# A nanobody against a GIY-YIG nuclease superfamily protein

The starting design was a 118-residue nanobody set against the strands and nearby loops of a GIY-YIG nuclease superfamily protein from Gammaproteobacteria, possibly a single domain of it. Every structure and outcome here was computed, not measured.

Target: MRWFLYLIRTADNRLYTGITTDRLSPLLSASGGQRSESFNVGKARWQLAFSQEVGEHSLALRLEYRIKQLTKRQKERLVAGDGTFETLLESLRSD

Starting design: QVQLVESGGGLVQAGGSLRLSCVVSGSTLDGYTLGWYRQAPGKQRELVAAIILEDFRIYVDSVKGRFTISKDNAKKTVYLQMNSLKPEDTADYFCNLGDAYSDDLDVWGQGTQVTVSS

The predicted pose of the binder on its target:
């Protein structure tokens, strides 16, 4: 079973971290051949800010815990691709 | 026709607990965004908790650790377990079910009042 880690950006610019086995394919409409990384939650529009497959559930849980400890600023740098994700993932795989 | 009916609100002392239920008729829960919102007098409606991506749960900071959103797909019911209630939690609580892909389905309940006394 493959697990994914996501960061979701809300309409008021908060970042939430989570894991799931569900890909965003159900959130990305295939009708008309279009894909979207944003979606409705109530009347607000939220964004998929970051998405990566992690692998096993235990690894995904450990990574989620580490990322949830980051400040908003650190999460923004992770989303921007500063290498934080890869560093955390490598450190957890080494264990 | 999709309808949402909230229940479980009431008057409770600070520190107490309540469990809200939102029963959905006319639709399943699978694949929809599900949310609990609240509105205090004179304030805008605000998100409290949401389920997206089937099992990705979001909580606003003011309720994290105290509230739990859950669902039962077979019973078509969304729950909000509210523990360690504070007077600041006093509001009308609304359930929402929506389609992430389009504006075709965006349904709200009529609300259930929660009043937390000190």

Numbering is sequential along each chain, not by an antibody scheme. The binder's CDR2 loop laid Ile52, Leu53, Phe56 and Ile58 across a largely hydrophobic target surface that included Tyr6, Ile8, Tyr16, Phe39 and Trp46. Its CDR3 hydrogen-bonded to target Asn40 and rested Tyr101 against target Pro26 and Leu27. Binder Asp61 and Asp106 formed salt bridges with target Arg14 and Lys43, respectively.

Each round made several binder replacements in the running best, and they were carried forward only if the prediction improved.

Round 1. F56L+D99G+D103E. Phe56 had covered target Tyr6, Ile8 and Tyr16 through Gly18; Asp99 had grazed target Asn40, and Asp103 had hydrogen-bonded to it. The predicted effect on binding was negligible, so the starting design stayed. Leu56 retained only Tyr6 and Ile8, Glu103 made no lasting contact, and the Arg14 salt bridge disappeared. Gly99 paired with the Asn40 backbone as binder Ala100 let go. New binder contacts with target Val41 and Gly42 may have offset the losses.

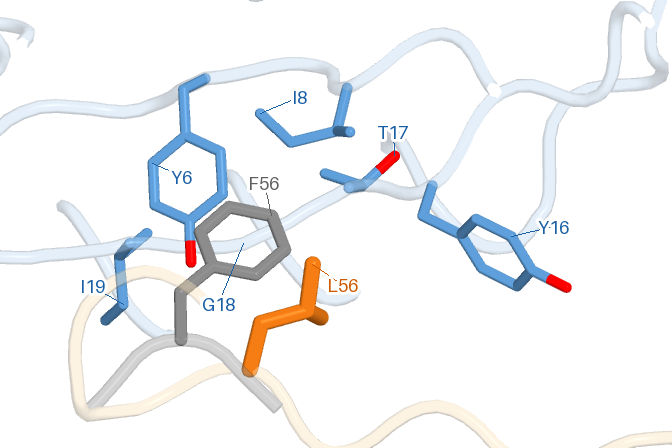
F56L beside target Tyr6, Ile8 and Tyr16, with the old side chain gray, the new one orange and target residues blue. These views use one predicted model apiece and draw its polar contacts as dashes; a bond that most other predictions lack is treated as absent in the text.

Round 2. T33W+I52V+D99T. Thr33, in CDR1, had brushed target Asn40 through Gly42, Ile52 had leaned on target Ile8 and Phe39, and Asp99 had grazed Asn40. Given these replacements, the binder would likely bind far worse. No reliable arrangement of the complex emerged. Tryptophan may have crowded the Asn40 strand, or the shorter valine may have left a gap.

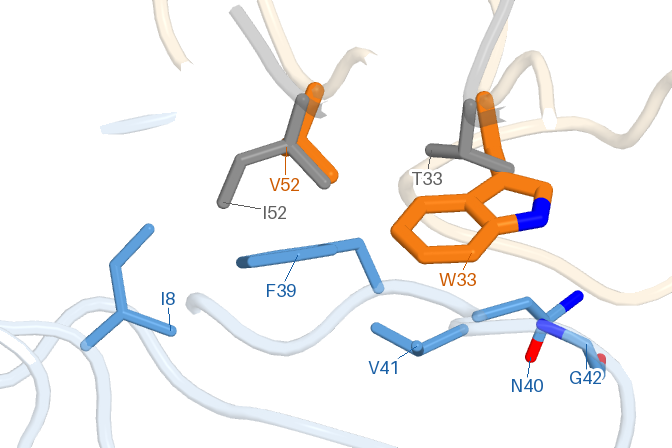
T33W and I52V near target Ile8, Phe39 and Asn40.

Round 3. T33G+I58W+S102P. Thr33 had lain lightly against the Asn40 strand, Ile58 had contacted target Tyr16 and Trp46, and Ser102 had made a backbone hydrogen bond to Asn40. The modelled hold became much looser, with no dependable placement. Proline lacks a backbone NH and restricts loop shape, so it could have disturbed that bond; tryptophan could also have overfilled position 58.

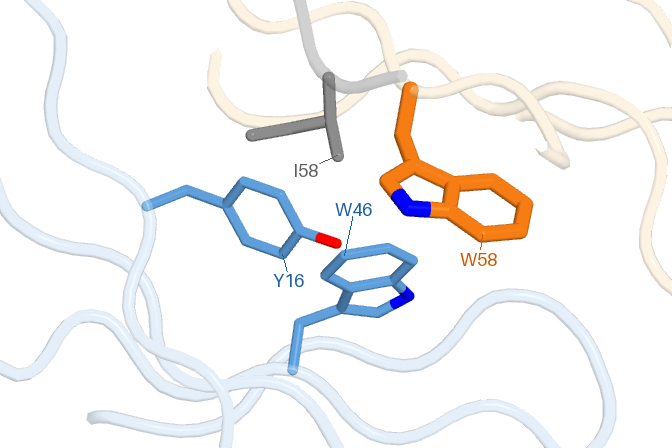
I58W beside target Tyr16 and Trp46.

Round 4. Y59F+N96S+D106L. Tyr59 had bonded through its backbone to target Tyr16, Asn96 had skimmed target Gly42, and Asp106 had paired with target Lys43. The set weakened predicted binding and left the binder's position uncertain. Leucine cannot form a salt bridge, making it a plausible cause, whereas phenylalanine could in principle keep a backbone bond.

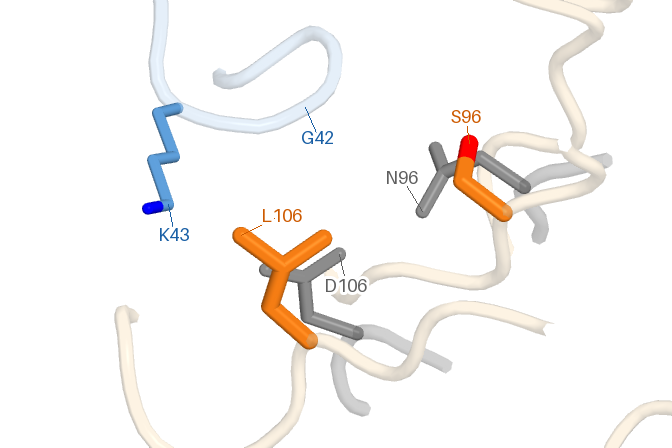
D106L and N96S near target Gly42 and Lys43.

Round 5. L53G+F56V+Y101D. Leu53 had touched target Tyr6 and Leu27, Phe56 had spanned the strands around target Ile8, and Tyr101 had packed and hydrogen-bonded at target Pro26 and Leu27. For predicted binding, the combination was strongly detrimental. No credible complex resulted, perhaps because every replacement removed nonpolar surface.

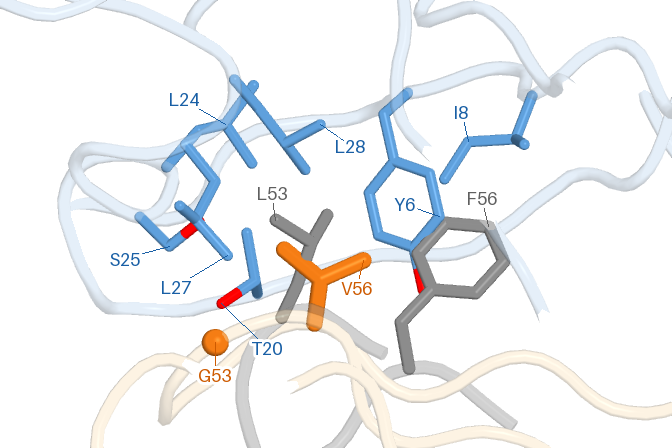
F56V and L53G near target Tyr6, Ile8 and Leu27.

Round 6. L53F+D55E+D106G. Leu53 had rested on target Tyr6 and Leu27, Asp55 had hydrogen-bonded to target Thr20, and Asp106 had met target Lys43. The expectation was weaker binding, and the docking was unresolved. As in round 4, the salt-bridging acid was gone, though either CDR2 replacement could also have contributed.

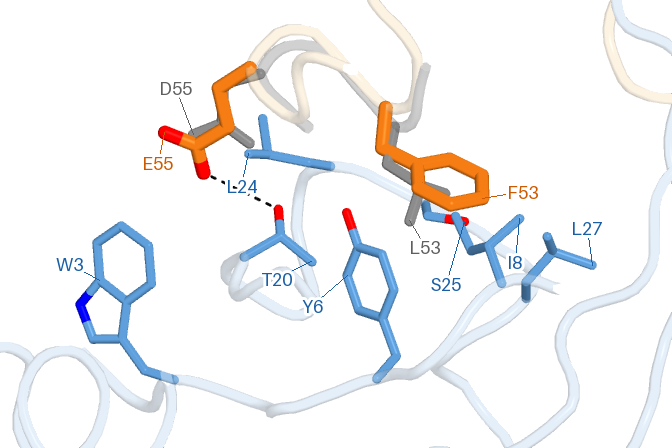
L53F and D55E near target Tyr6, Thr20 and Leu27.

Round 7. I52G+G98N+Y101R. Ile52 had contacted target Ile8 and Phe39, Gly98 had no persistent partner, and Tyr101 had lain on target Pro26 and Leu27. The computed verdict was very unfavorable, with no settled binding mode. Glycine probably left a cavity, while arginine brought charge to a nonpolar contact.

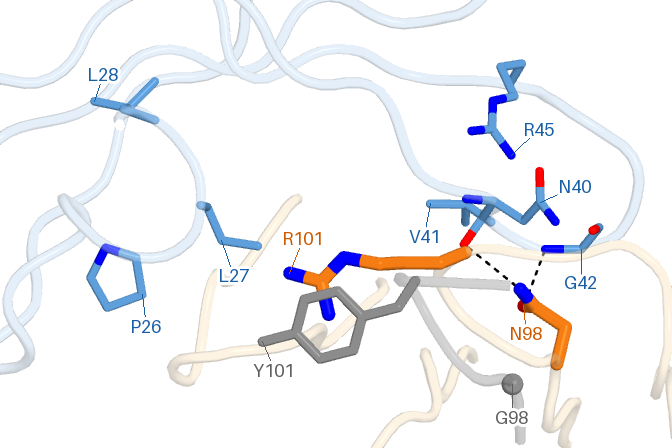
Y101R and G98N near target Pro26, Leu27 and Asn40.

Round 8. T33S+L53M+S102G. Thr33 had grazed the Asn40 strand, Leu53 had met target Tyr6 and Leu27, and the Ser102 backbone had bonded to Asn40. So altered, the binder was expected to bind far worse, and it could not be placed reliably. The earlier contacts did not explain so large a loss from such mild replacements.

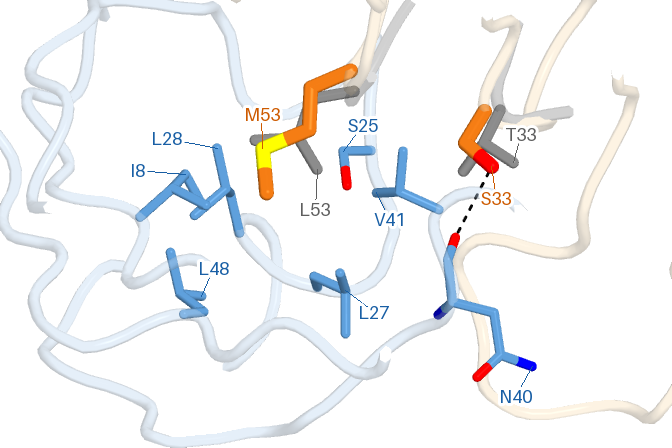
L53M and T33S near target Ile8, Leu27 and Asn40.

Round 9. I52N+L53I+D103S. Ile52 had packed against target Ile8 and Phe39, Leu53 against target Tyr6 and Leu27, and Asp103 had bonded to target Asn40. The predicted grip loosened greatly, leaving no trustworthy structure. Polar asparagine probably suited the nonpolar site at position 52 poorly, although its effect was not isolated.

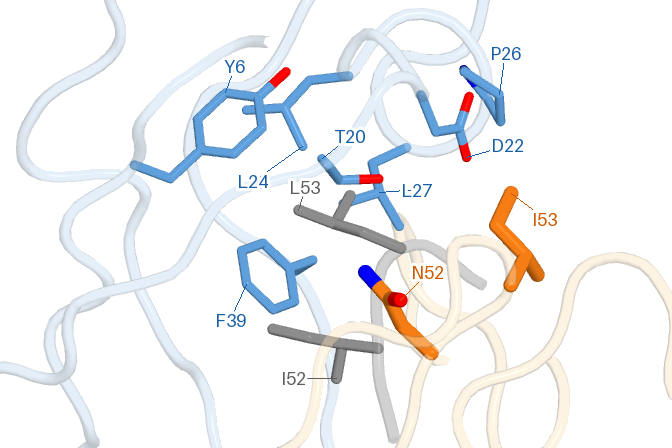
L53I and I52N, laid onto the earlier design's pose, near target Tyr6, Leu27 and Phe39.

Round 10. L53A+F56R+D103N. Leu53 and Phe56 had shared target Tyr6, Phe56 had also covered target Ile8, and Asp103 had bonded to target Asn40. Together the replacements sharply weakened modelled binding, and the orientation was doubtful. Shrinking one hydrophobic side chain and charging another plausibly undermined CDR2 packing.

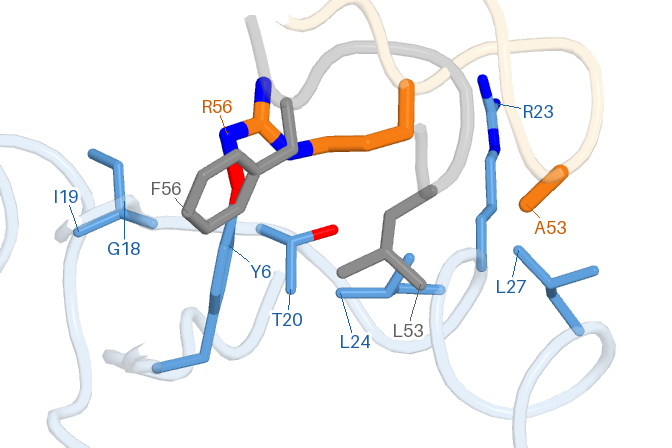
F56R and L53A near target Tyr6, Gly18 and Leu27.

Round 11. F56M+D99S+Y101W. Phe56 had spread from target Tyr6 and Ile8 to Gly18, Asp99 had scarcely reached target Asn40, and Tyr101 had engaged target Pro26 and Leu27. The set was predicted to be beneficial and became the running best. Met56 touched Ile8 and Gly18, and Ser99 made a backbone hydrogen bond to Asn40. Trp101 gave up tyrosine's hydrogen bonding but packed against Leu27 and target Phe39. The broader ring and added bond may have outweighed the reduced packing at position 56, but no replacement could be credited alone.

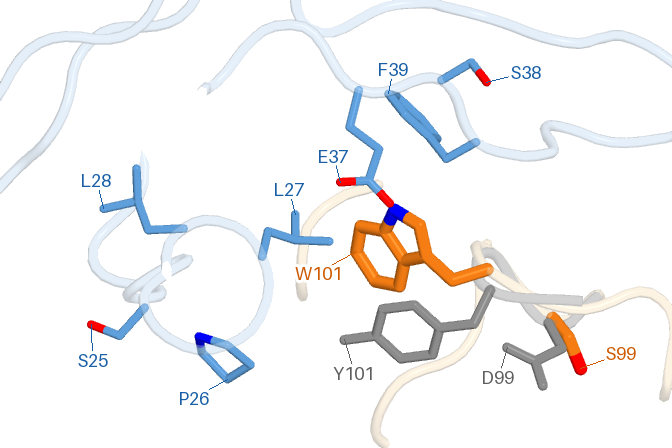
Y101W and D99S near target Pro26, Leu27 and Phe39.

Round 12. T33L+I52W+W101N. Thr33 had by now bonded to the target's Asn40 backbone and touched Val41. Ile52 had met target Ile8 and Phe39, and Trp101 target Leu27 and Phe39. The forecast was much weaker binding, without a convincing complex. Leucine lacked threonine's hydroxyl, tryptophan may have overfilled position 52, and asparagine offered little nonpolar surface.

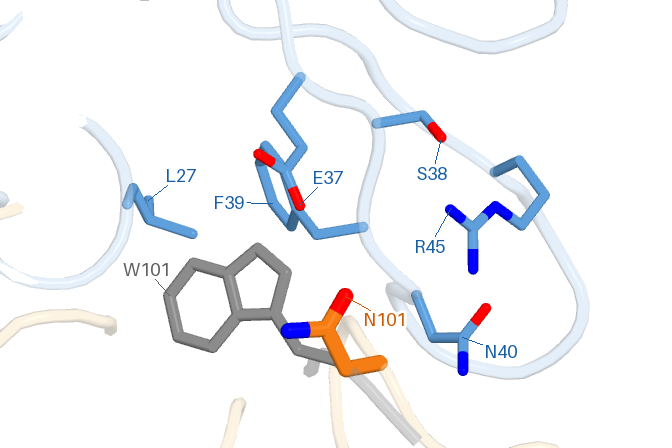
W101N, laid onto the earlier design's pose, near target Leu27 and Phe39.

Round 13. S99N+D103N+D106E. The Ser99 backbone and Asp103 had bonded to target Asn40, and Asp106 had paired with target Lys43. The prediction was very unfavorable, and no clear arrangement emerged. Glutamate kept the charge and asparagine can still hydrogen-bond, so this polar region may depend on precise geometry.

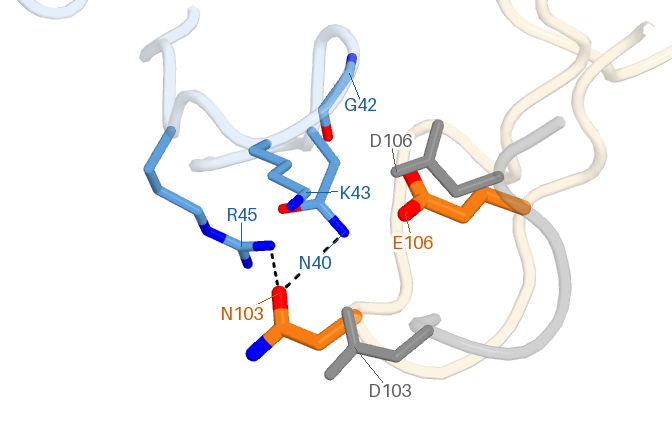
D103N and D106E near target Asn40 and Lys43.

Round 14. T33S+D55N+A100I. Thr33 had engaged target Asn40 and Val41, Asp55 had bonded to target Thr20 and Thr21, and Ala100 had paired backbones with Asn40. With these replacements, the binder would likely bind far worse. Ser33 only brushed Asn40, and Asn55 kept Thr20 but lost Thr21. Ile100 preserved the backbone bond and added contact with target Phe39, apparently too little to compensate.

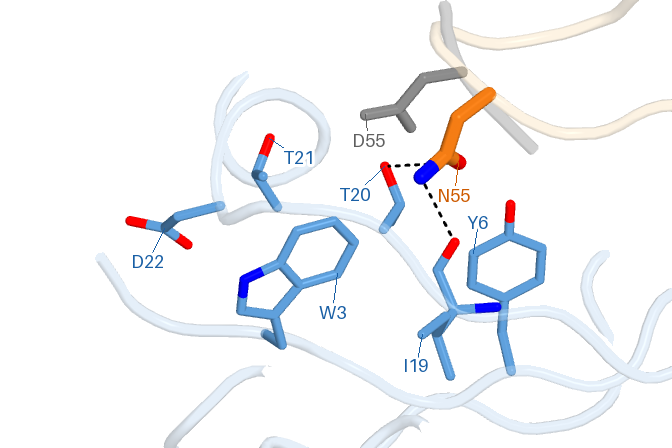
D55N beside target Thr20 and Thr21.

Round 15. Y32K+D55S+M56F. Tyr32 had no regular partner, Asp55 had bonded to target Thr20 and Thr21, and Met56 had touched target Ile8 and Gly18. The computed hold was much looser, and the placement unreliable. Phenylalanine had been accommodated in the starting design, so suspicion fell more on losing Asp55 or on Lys32 disturbing CDR1.

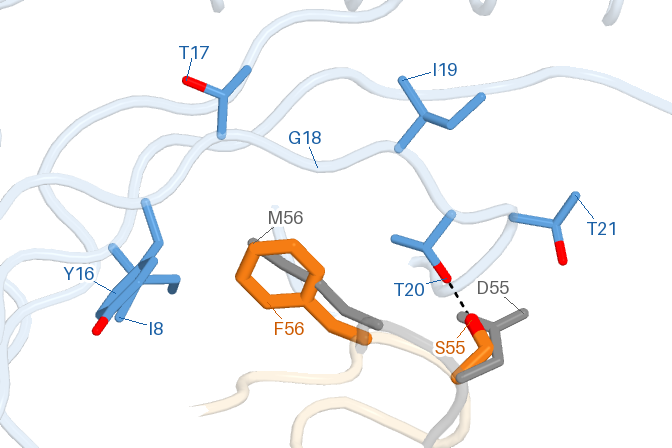
M56F and D55S near target Ile8, Thr20 and Thr21.

Round 16. A50P+L53F+E54D. Ala50 had made no lasting contact, Leu53 had packed against target Tyr6, Leu24 and Leu48 with its backbone bonded to Thr20, and Glu54 had touched target Asp22. The set improved predicted binding and became the running best. Pro50 reached target Val41 and Trp46, while Phe53 met Tyr6, Ile8, Leu24 and Phe39. Fuller nonpolar packing probably outweighed the loss of Met56's Gly18 contact and the like charges of binder Asp54 near Asp22 and binder Lys64 near target Arg14. L53F had also appeared in round 6, so that setback may have reflected its companions or background.

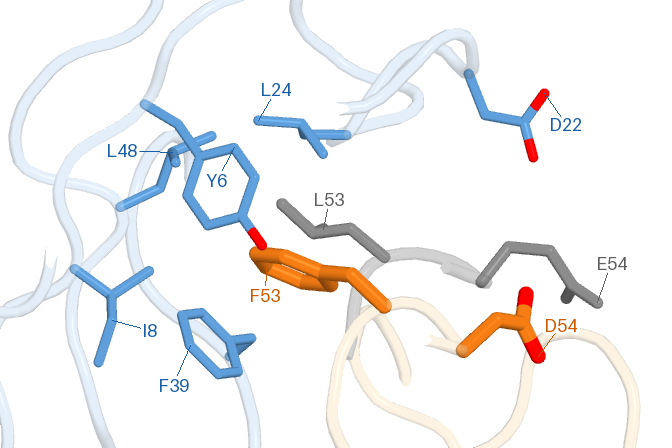
L53F and E54D near target Tyr6, Ile8, Asp22 and Phe39.

The best design overall carried A50P+L53F+E54D+F56M+D99S+Y101W. It was predicted to bind far better than the start, with moderate confidence in its interface.

Final design: QVQLVESGGGLVQAGGSLRLSCVVSGSTLDGYTLGWYRQAPGKQRELVAPIIFDDMRIYVDSVKGRFTISKDNAKKTVYLQMNSLKPEDTADYFCNLGSAWSDDLDVWGQGTQVTVSS

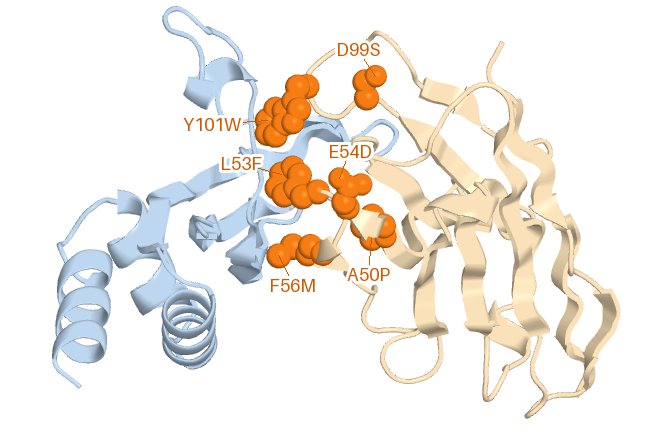
The final complex, with the target pale blue, the binder pale orange and side chains differing from the start as orange spheres.

The predictions favored a hydrophobic binder face of Pro50, Ile52, Phe53, Met56 and Ile58, supported by framework Leu47, over target Tyr6, Ile8, Tyr16, Phe39 and Trp46. They also favored a large aromatic at binder position 101, where tryptophan finally reached target Leu24 through Pro26, Phe39 and Leu48.

Alongside this packing, they favored binder Thr33, Asp103 and the backbones of residues 99, 100 and 102 bonding to target Asn40, with binder Asp61 and Asp106 facing target Arg14 and Lys43. Binder Asp55 seemed worth keeping, although it showed no steady contact in the final model.

The predictions argued against tiny or charged side chains at binder positions 53 and 56, polar substitutes for Trp101, and replacing Thr33, Ile52 or Asp106. Because replacements always came in groups, each preference remains an inference.